A glycine in a loop, followed directly by two arginines, marks this site on the putative bacterial regulatory protein GX123_10760. The sequence used here may cover only one domain, and the binder is an antibody Fv.

Target: MRMINIGFGNMVSEGRIIAVINPDSAPIRRMVQDARESKTLVDATAGRRMRAVIITDSGSIILSALQPETVAARVREGDKT

Starting design: VH: QVQLVQSGAEVKKPGSSVKVSCKASGYTFSYDHVHWVRQAPGQGLEWIGYILPFTGTTEYNQKFKDKATITADESTNTAYMELSSLRSEDTAVYYCARLDDPDDYWGQGTLVTVSS VL: DIQMTQSPSTLSASVGDRVTITCSASSSTSQLHWYQQKPGKAPKLLIYTISNLLSGVPARFSGSGSGTEFTLTISSLQPDDFATYYCHQTGSFPFTFGQGTKVEVK

The predicted pose of the binder on its target:
């Protein structure tokens, strides 16, 4: 099991990531609000601008201050092993 | 240009509450945290907490957890901080701020005076 | 909570002096920033992440340090530099400030 750094020392399992999305859409807004209400939202931005929404296979939603492209690149680097 | 404009000065009696507003413009309000910082007269700066307007998610300095309530309204690009059970020790200037290094922007401050 | 302790609390200096302000953190951090504040105004960021000078801040300001010990230096104090300076950490909740160092006219 490999862990990906999503900013400020927070880690997520590479194999549990379903999608990494820009927050700028109505469906994503609803998904994030639903996760907040269900207490399955993790804010990993450390008070910085939210740039990425990470969707996990457990249904947990993780907010990151990293660009979506940066998170995606870290996942791809893990795939090159 | 980023701008944070706060509501005007307040004079309050002990035991009452006050709600300070912070209206944002010039950036995407929903995606940046709004921080609140206080400064008592002649004293240093204290971080109170923040809100991410997009989610309504807050984080508080434990010292202020039972004193301050931070909210945001995305439709008006306005953050609020309500202070409850006011005491004379709560007399301070309260700042809202967008702290996203290196793009730091502060409101002008709101003086809250608590006296009988 | 990470306590930030600044030294000195007050510093009397003359124009042209080299001014050094220290900040000691109770736990290690890499997210340390320096602010300047003048009476009646909001704080102004000078240096972010220990040593990065914000655009528009004069080159006489510099920051250094690591771990728990950090320093703000003004190489040749100017009249505009009489102010209060704060260190600020954002590496761990709650975010905290030092108690401040007032730099005043000797």
């Amino acid at each position: 099991m490999r862990m990906i750094n999503i900013g400020f020392g927070n880690m997520v399992s590479e194999g549990r990531i379903i999608a990494v999305i820009n927050p700028d859409s109505a469906p994503i807004r609803r998904m994030v609000q639903d996760a907040r209400e269900s207490k399955t939202l993790v804010d990993a931005t450390a008070g910085r601008r939210m740039r990425a929404v990470i969707i996990t296979d457990s249904g947990s939603i993780i907010l990151s201050a990293l660009q979506p492209e940066t998170v995606a690149a870290r996942v791809r680097e893990g795939d090159k092993t | 240009q980023v701008q944070l404009v706060q509501s005007g000065a307040e004079v309050k009696k002990p035991g009452s509450s006050v709600k300070v507003s912070c209206k944002a413009s010039g950036y995407t309000f929903s995606y940046d945290h709004v921080h609140w910082v206080r400064q008592a007269p002649g004293q240093g700066l204290e971080w109170i907490g923040y809100i991410l307007p997009f989610t309504g998610t807050t984080e508080y300095n434990q010292k202020f957890k039972d004193k301050a309530t931070i909210t945001a309204d995305e439709s008006t690009n306005t953050a609020y901080m309500e202070l409850s059970s006011l005491r004379s020790e709560d007399t301070a200037v309260y700042y809202c701020a967008r702290l996203d290094d290196p793009d730091d922007y502060w409101g002008q401050g709101t003086l809250v005076t608590v006296s009988s | 909570d990470i306590q930030m302790t600044q030294s000195p609390s007050t510093l009397s200096a003359s124009v042209g002096d080299r001014v050094t302000i220290t900040c000691s953190a109770s736990s290690s951090t890499s997210q340390l920033h320096w602010y300047q504040q003048k009476p009646g105004k909001a704080p102004k960021l000078l240096i972010y992440t220990i040593s990065n000078l914000l655009s528009g801040v004069p080159a006489r300001f510099s920051g250094s340090g690591s771990g728990t010990e950090f320093t703000l230096t003004i190489s040749s104090l100017q009249p505009d530099d009489f102010a209060t300076y704060y260190c600020h950490q954002t590496g761990s909740f709650p975010f905290t400030f030092g108690q401040g160092t007032k730099v005043e006219v000797k």

Every structure and effect reported here comes from a computed prediction, not a measurement. Numbering is sequential along each chain; binder residues are labelled VH or VL, and unlabelled residues are the target's. The loop holds Gly47, Arg48, Arg49 and Met50, and a nearby helix presents Arg29, Val32, Gln33 and Arg36. Each candidate is built on and compared with the reference, the best design so far.

The first candidate is VH H33Y, in CDR-H1, where histidine hydrogen-bonds to Thr45 and the backbone of Gly47 and Arg48. Engineered into the reference, the change is predicted to loosen binding. No reliable pose emerges, but tyrosine may be too long to lie so close to the loop. The starting design remains the reference.

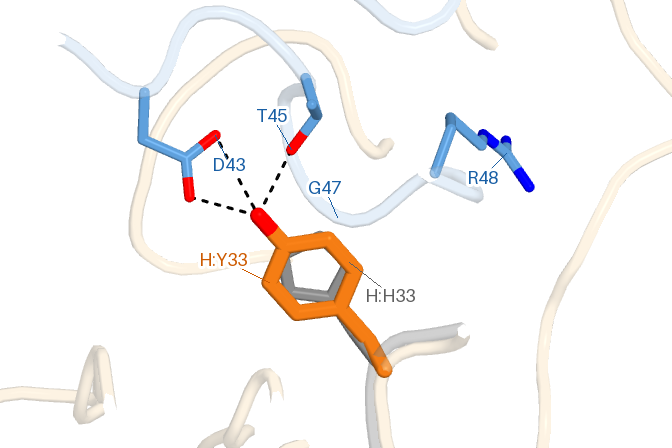
VH H33Y beside target Thr45, Gly47 and Arg48, with the old side chain gray, the new one orange and target residues blue. Each close-up shows one of several predicted models, with close polar atoms joined by dashes; the text counts only contacts that most of the models share.

VH Y50L replaces a CDR-H2 tyrosine that rests on Gly47. Once it is introduced, the predicted interaction strengthens greatly. Leucine only grazes Gly47, the backbone of VL Thr90 gains a hydrogen bond to Arg48, and VH His33 loses its bond to Thr45. Removing the ring may let the loop settle better between the chains. This candidate becomes the reference.

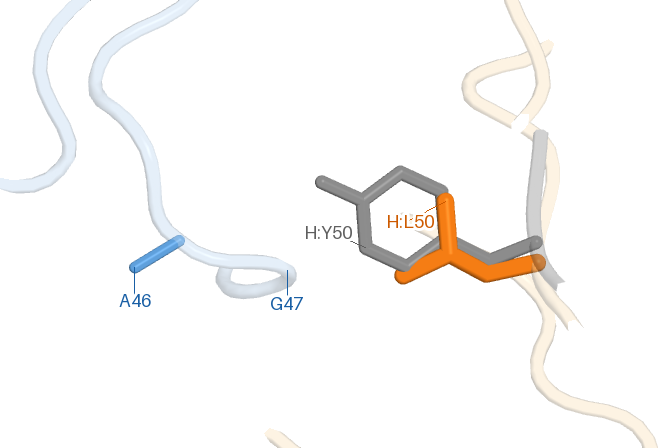
VH Y50L with target Ala46 and Gly47.

VH F54T alters a CDR-H2 phenylalanine lying against Arg29, Val32 and Met50. Its predicted effect on binding is a large reduction, and the complex cannot be placed with confidence. Threonine is probably too short and polar to cover this largely nonpolar patch. The phenylalanine stays.

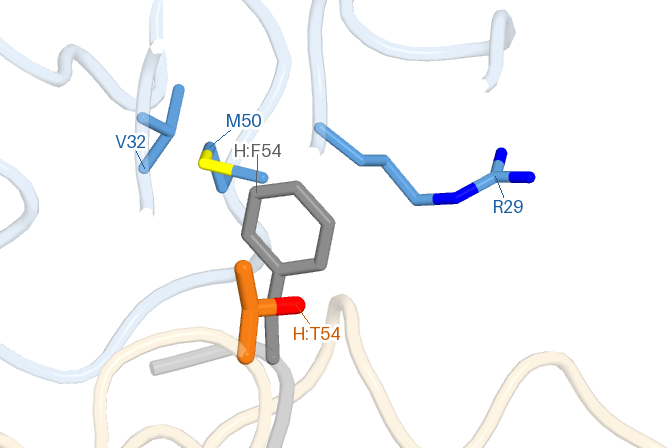
VH F54T with target Arg29, Val32 and Met50.

VH D100E lengthens a CDR-H3 aspartate that leans on Arg48 and Arg49, hydrogen-bonds to the Arg49 backbone and forms a salt bridge with Arg51. What the variant does to modelled binding is reduce it. Glutamate keeps the Arg49 and Arg51 contacts, but VH Asp101 loses its salt bridge to Arg48, and VH His35 leaves Gly47 as VH His33 bonds there. The extra methylene seems to disturb the neighbours' fit, and the change is dropped.

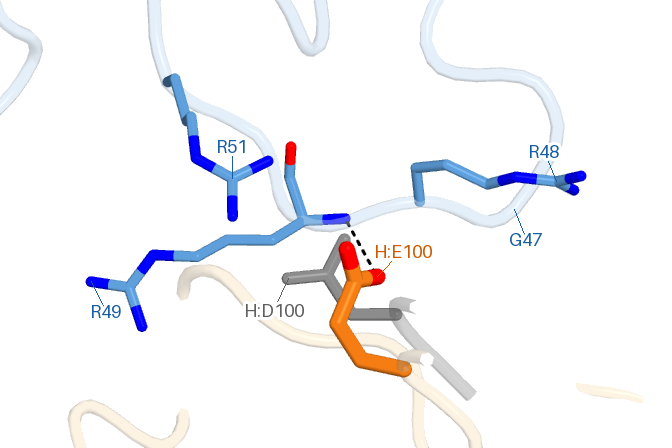
VH D100E with target Gly47, Arg48, Arg49 and Arg51.

VH H33Y returns, now alongside VH Leu50, with the histidine resting on Gly47 and bonding to the Arg48 backbone. The change is predicted to loosen binding sharply. Tyrosine hydrogen-bonds to Thr45 and touches Gly47 and Arg48, but the backbone bond disappears, VH His35 loses Gly47 and VH Asp100 comes off Arg48. The larger ring likely holds the loop away from its other partners. The reference stands.

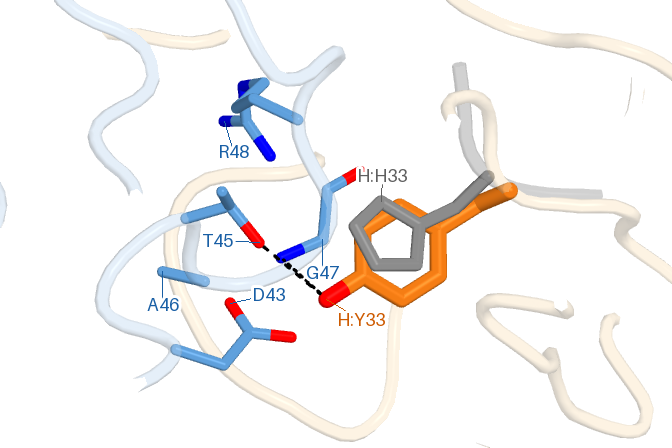
VH H33Y with target Asp43, Thr45, Gly47 and Arg48.

VH D32S swaps a CDR-H1 aspartate that lies against Arg49. With it in place, the modelled interaction persists essentially unaltered. Serine hardly reaches Arg49; VH His33 gains a bond to the Gly47 backbone, while VH Asp100 loses its salt bridge to Arg51. These shifts may offset each other, and the charge here appears dispensable. The reference keeps aspartate.

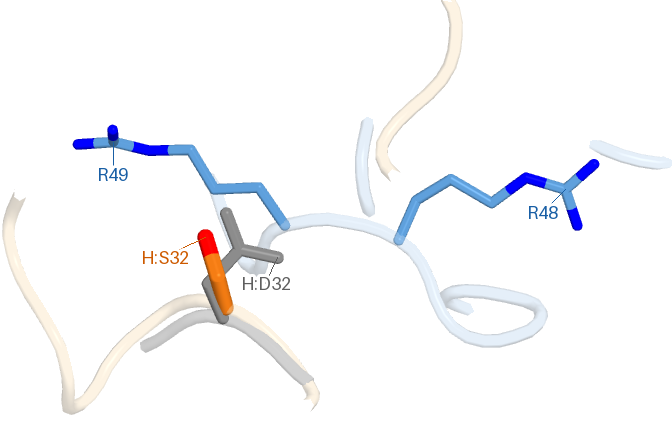
VH D32S with target Arg48 and Arg49.

The next candidate combines VH H33F and VH D100E. The histidine contacts Gly47 and the Arg48 backbone, and the aspartate engages Arg48, Arg49 and Arg51. The computed effect is a large reduction in binding, with no dependable pose. D100E alone costs less, so phenylalanine, which cannot hydrogen-bond, probably adds to the loss. Neither change is kept.

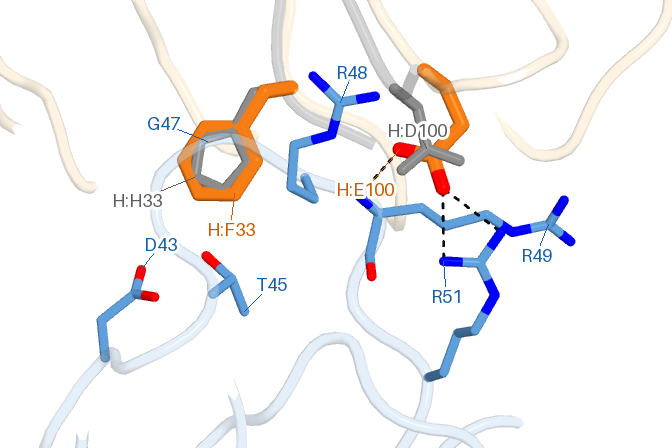
VH H33F and D100E with target Gly47, Arg48, Arg49 and Arg51.

VH Y31G removes a CDR-H1 side chain that covers Pro23, Asp24 and Met50 and bonds to the Pro23 backbone; this residue also pairs with Met50 backbone to backbone. The variant greatly reduces predicted binding and leaves the pose uncertain. Glycine gives up the ring's surface and may make the paired backbone too flexible. Tyrosine stays.

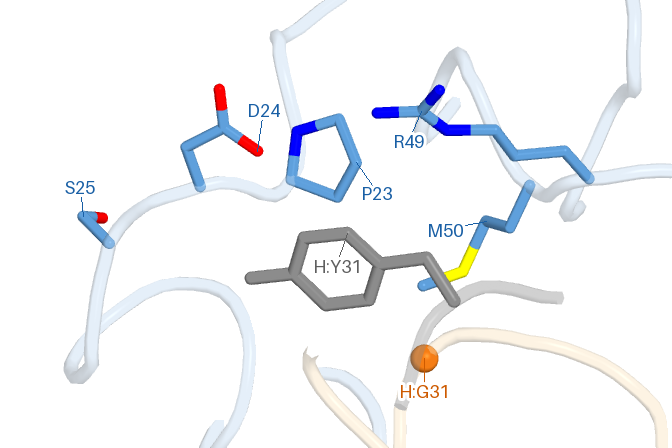
VH Y31G with target Pro23, Asp24 and Met50.

VH S30T and VH D32A come together in CDR-H1, where the serine brushes Arg29 and the aspartate lies against Arg49. Built into the reference, the pair is predicted to loosen binding severely. No trustworthy pose is available to explain this, and neither change is tested alone. Both are discarded.

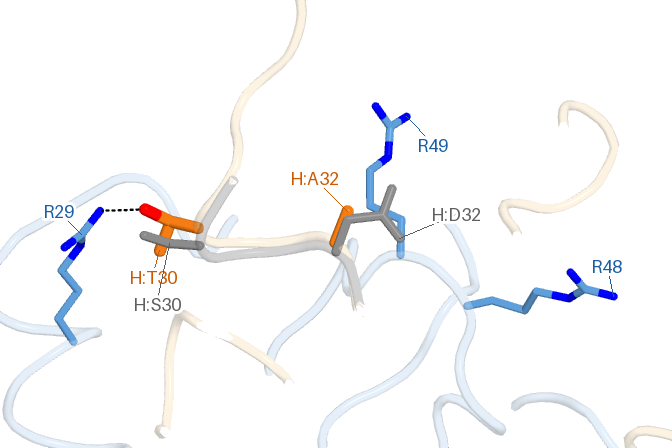
VH S30T and D32A with target Arg29, Arg48 and Arg49.

VH S30D puts an acid in place of that same serine at the edge of Arg29. Once it is introduced, the computed interaction weakens. Aspartate forms a salt bridge with Arg29, and VH Thr55 comes to rest on Arg36, so the contacts do not explain the loss. An exposed salt bridge may fail to repay the cost of shedding water. Serine is retained.

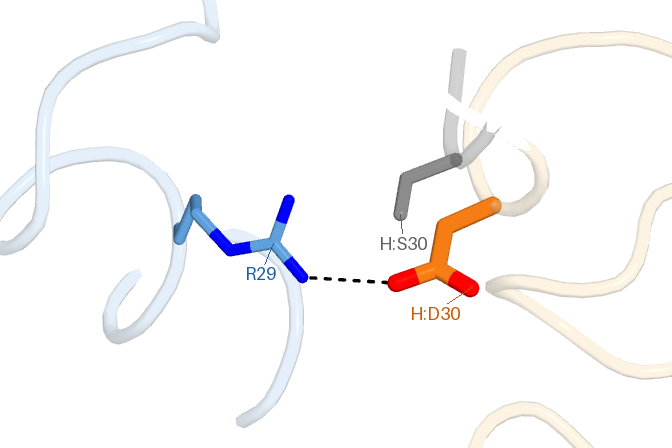
VH S30D with target Arg29.

VH L52F and VH T57Q are paired in CDR-H2. The leucine only just reaches Asp43 and Leu63, and the threonine sits against Arg36. Their predicted effect on binding is an improvement. Phenylalanine presses on Asp43, Met50 and Leu63, while glutamine makes little contact with Arg36. VH Phe54 gains Ile28, and VH Asp100 slips off Arg48. Fuller nonpolar packing is a plausible reason, though the credit cannot be divided. Both changes enter the reference.

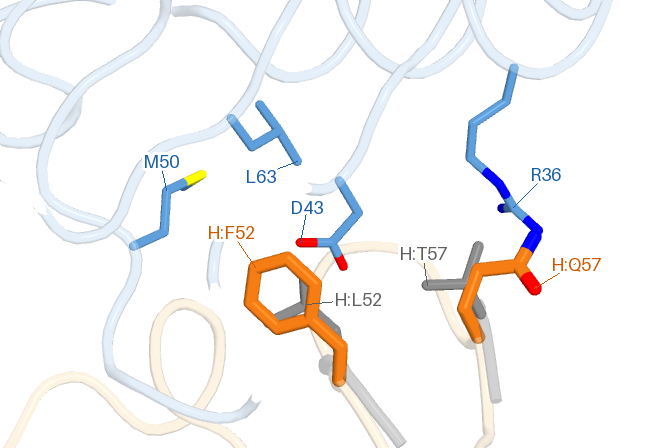
VH L52F and T57Q with target Arg36, Asp43, Met50 and Leu63.

VH L99F enlarges a CDR-H3 leucine on the fringe of Gly47 and Arg48. What it does to modelled binding is essentially nothing. Phenylalanine remains just as peripheral, which suggests that the added bulk finds no target surface to cover. The reference keeps leucine.

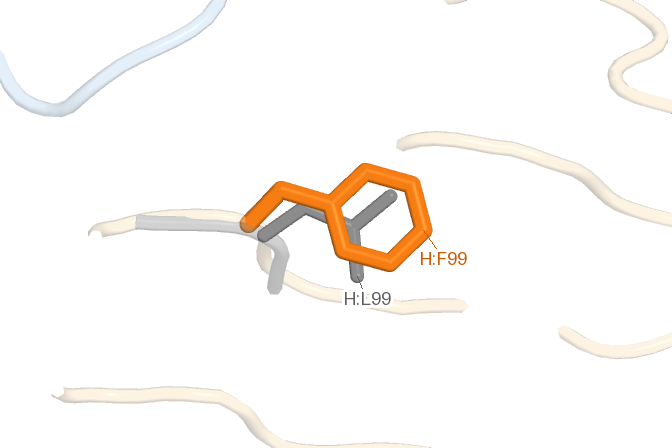
VH L99F, with no target residue near enough to be drawn.

VH Y31K replaces the tyrosine that lies on Pro23 and Met50 and bonds to the backbone of each. The change is predicted to loosen binding greatly. Lysine keeps the Pro23 contact and the backbone pairing, and gains a salt bridge to Asp24, but it stops packing on Met50 and brings positive charge near Arg49. VL His33 picks up a bond to Arg48 as VL Thr90 loses its own, and VH Phe54 leaves Ile28. As with glycine, losing the ring is the likely cost. The change is set aside.

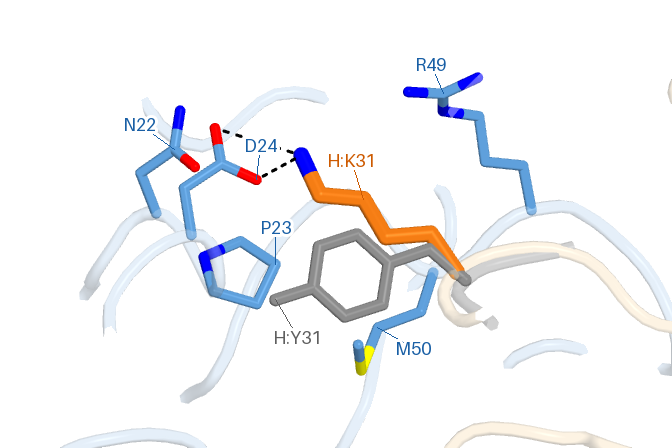
VH Y31K with target Pro23, Asp24, Arg49 and Met50.

VH H33Y and VH H35Y exchange both CDR-H1 histidines that rest on Gly47. VH His33 bonds to Thr45 and the Arg48 backbone, and VH His35 to the Gly47 backbone. With the pair introduced, the predicted interaction weakens greatly, and no convincing pose is found. Crowding is plausible given the earlier H33Y results, but the share of H35Y is unknown. Both histidines stay.

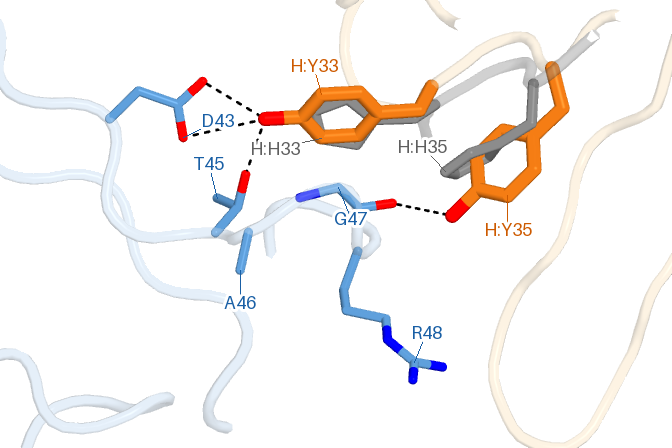
VH H33Y and H35Y with target Thr45, Gly47 and Arg48.

VH F54L trims the phenylalanine that now spans Ile28, Arg29, Val32 and Met50. The computed effect on binding is an improvement. Leucine keeps all but Ile28, adds Gln33 and hydrogen-bonds to it through its backbone. VH Tyr31 takes over Ile28 and VH His33 bonds to Asp43, although VH Thr55 loses its backbone bond to Arg36. Leucine seems to supply the nonpolar cover that threonine lacks while fitting the helix better than a ring. This candidate becomes the reference.

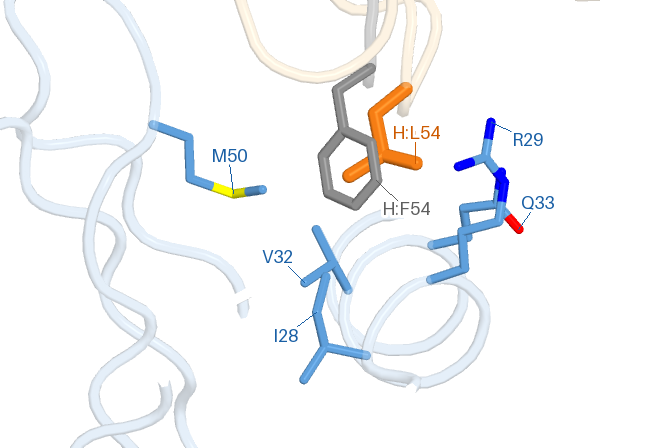
VH F54L with target Ile28, Arg29, Val32, Gln33 and Met50.

VH H33R replaces the histidine, which now touches Gly47 and bonds to Asp43 and the Arg48 backbone. The variant sharply reduces predicted binding and yields no credible pose. Arginine could in principle pair with Asp43, but it is probably too long, and its charge may be unwelcome beside Arg48 and Arg49. The reference is unchanged.

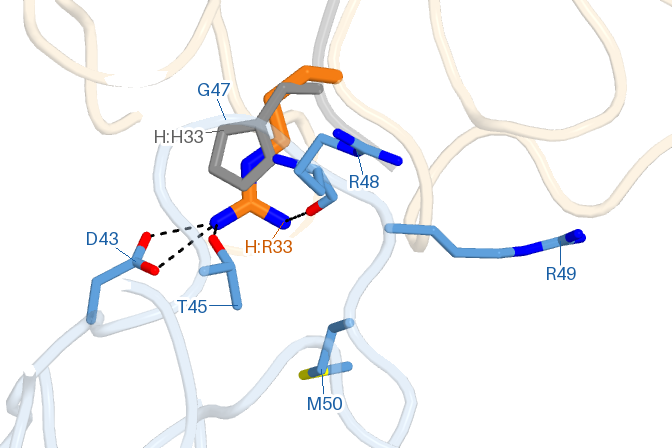
VH H33R with target Asp43, Gly47, Arg48 and Arg49.

VH H33F is combined with VH L99T, altering that same histidine and the leucine that skims Gly47 and Arg48. Together they are predicted to loosen binding greatly, and the pose is unresolved. Loss of the histidine's hydrogen bonds would fit the other results, but a contribution from threonine cannot be excluded. Neither is carried forward.

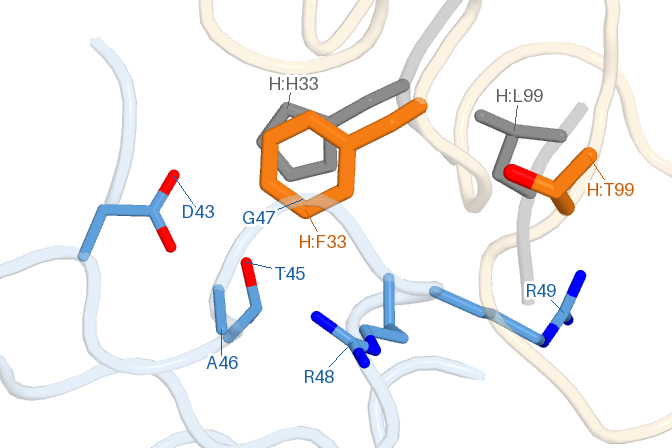
VH H33F and L99T, laid onto the reference's pose, with target Asp43, Gly47 and Arg48.

VH H33N puts a smaller polar group where histidine meets Asp43, Gly47 and Arg48. Once it is introduced, the modelled interaction weakens greatly. Asparagine bonds only to the Gly47 backbone, and the pose shifts. VH Asp32 trades its bond to the Arg49 backbone for a salt bridge, and VH Phe52 gains Asp43, while VH Tyr31 moves from Ile28 to Arg29 and loses its backbone pairing with Met50. Polarity alone seems insufficient without histidine's shape and reach. Histidine stays.

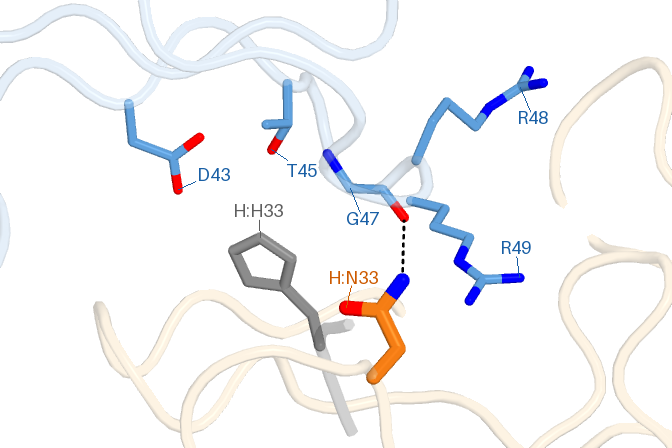
VH H33N with target Asp43, Gly47, Arg48 and Arg49.

The best design overall carries VH Y50L, L52F, F54L and T57Q. It is predicted to bind far better than the start, with a confidently modelled interface.

Final design: VH: QVQLVQSGAEVKKPGSSVKVSCKASGYTFSYDHVHWVRQAPGQGLEWIGLIFPLTGQTEYNQKFKDKATITADESTNTAYMELSSLRSEDTAVYYCARLDDPDDYWGQGTLVTVSS VL: DIQMTQSPSTLSASVGDRVTITCSASSSTSQLHWYQQKPGKAPKLLIYTISNLLSGVPARFSGSGSGTEFTLTISSLQPDDFATYYCHQTGSFPFTFGQGTKVEVK

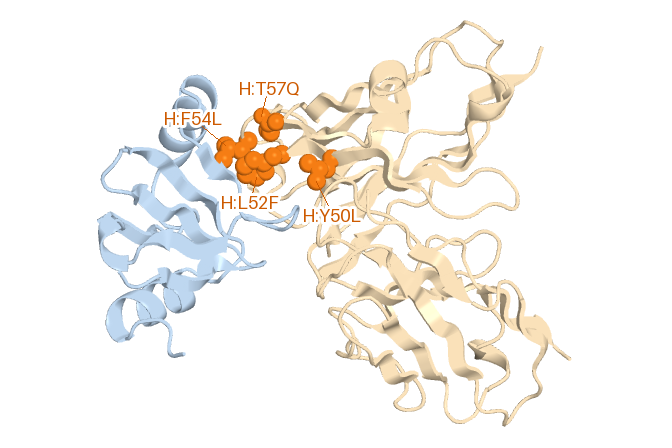
The final complex, with the target pale blue, the binder pale orange and side chains that differ from the start as orange spheres.

The predictions favor a close fit around the target's Gly47 loop. VH His33 and His35 hydrogen-bond to its backbone, and every candidate replacing VH His33 fares worse, whether with an aromatic, a long basic or a smaller polar residue. Beside Gly47, leucine is preferred to tyrosine at VH 50.

Around Met50, the predictions favor nonpolar cover: tyrosine at VH 31 over Pro23 and Ile28, and leucine at VH 54 against Val32 and the helix. Phenylalanine at VH 52 reaches Leu63 and glutamine at VH 57 bonds to Arg36, though these are supported only as a pair. Among the arginines, the short acid at VH 100 suits Arg51 and the Arg49 backbone, while VH Asp101 pairs with Arg48. VH 32 tolerates serine and VH 99 phenylalanine, without gain.

The predictions argue against crowding the glycine loop, lengthening VH Asp100, or stripping nonpolar surface from VH 31 or VH 54. They also discourage adding a charge simply because an opposite one is near: the new salt bridges from VH 30 and VH 31 both come with weaker computed binding.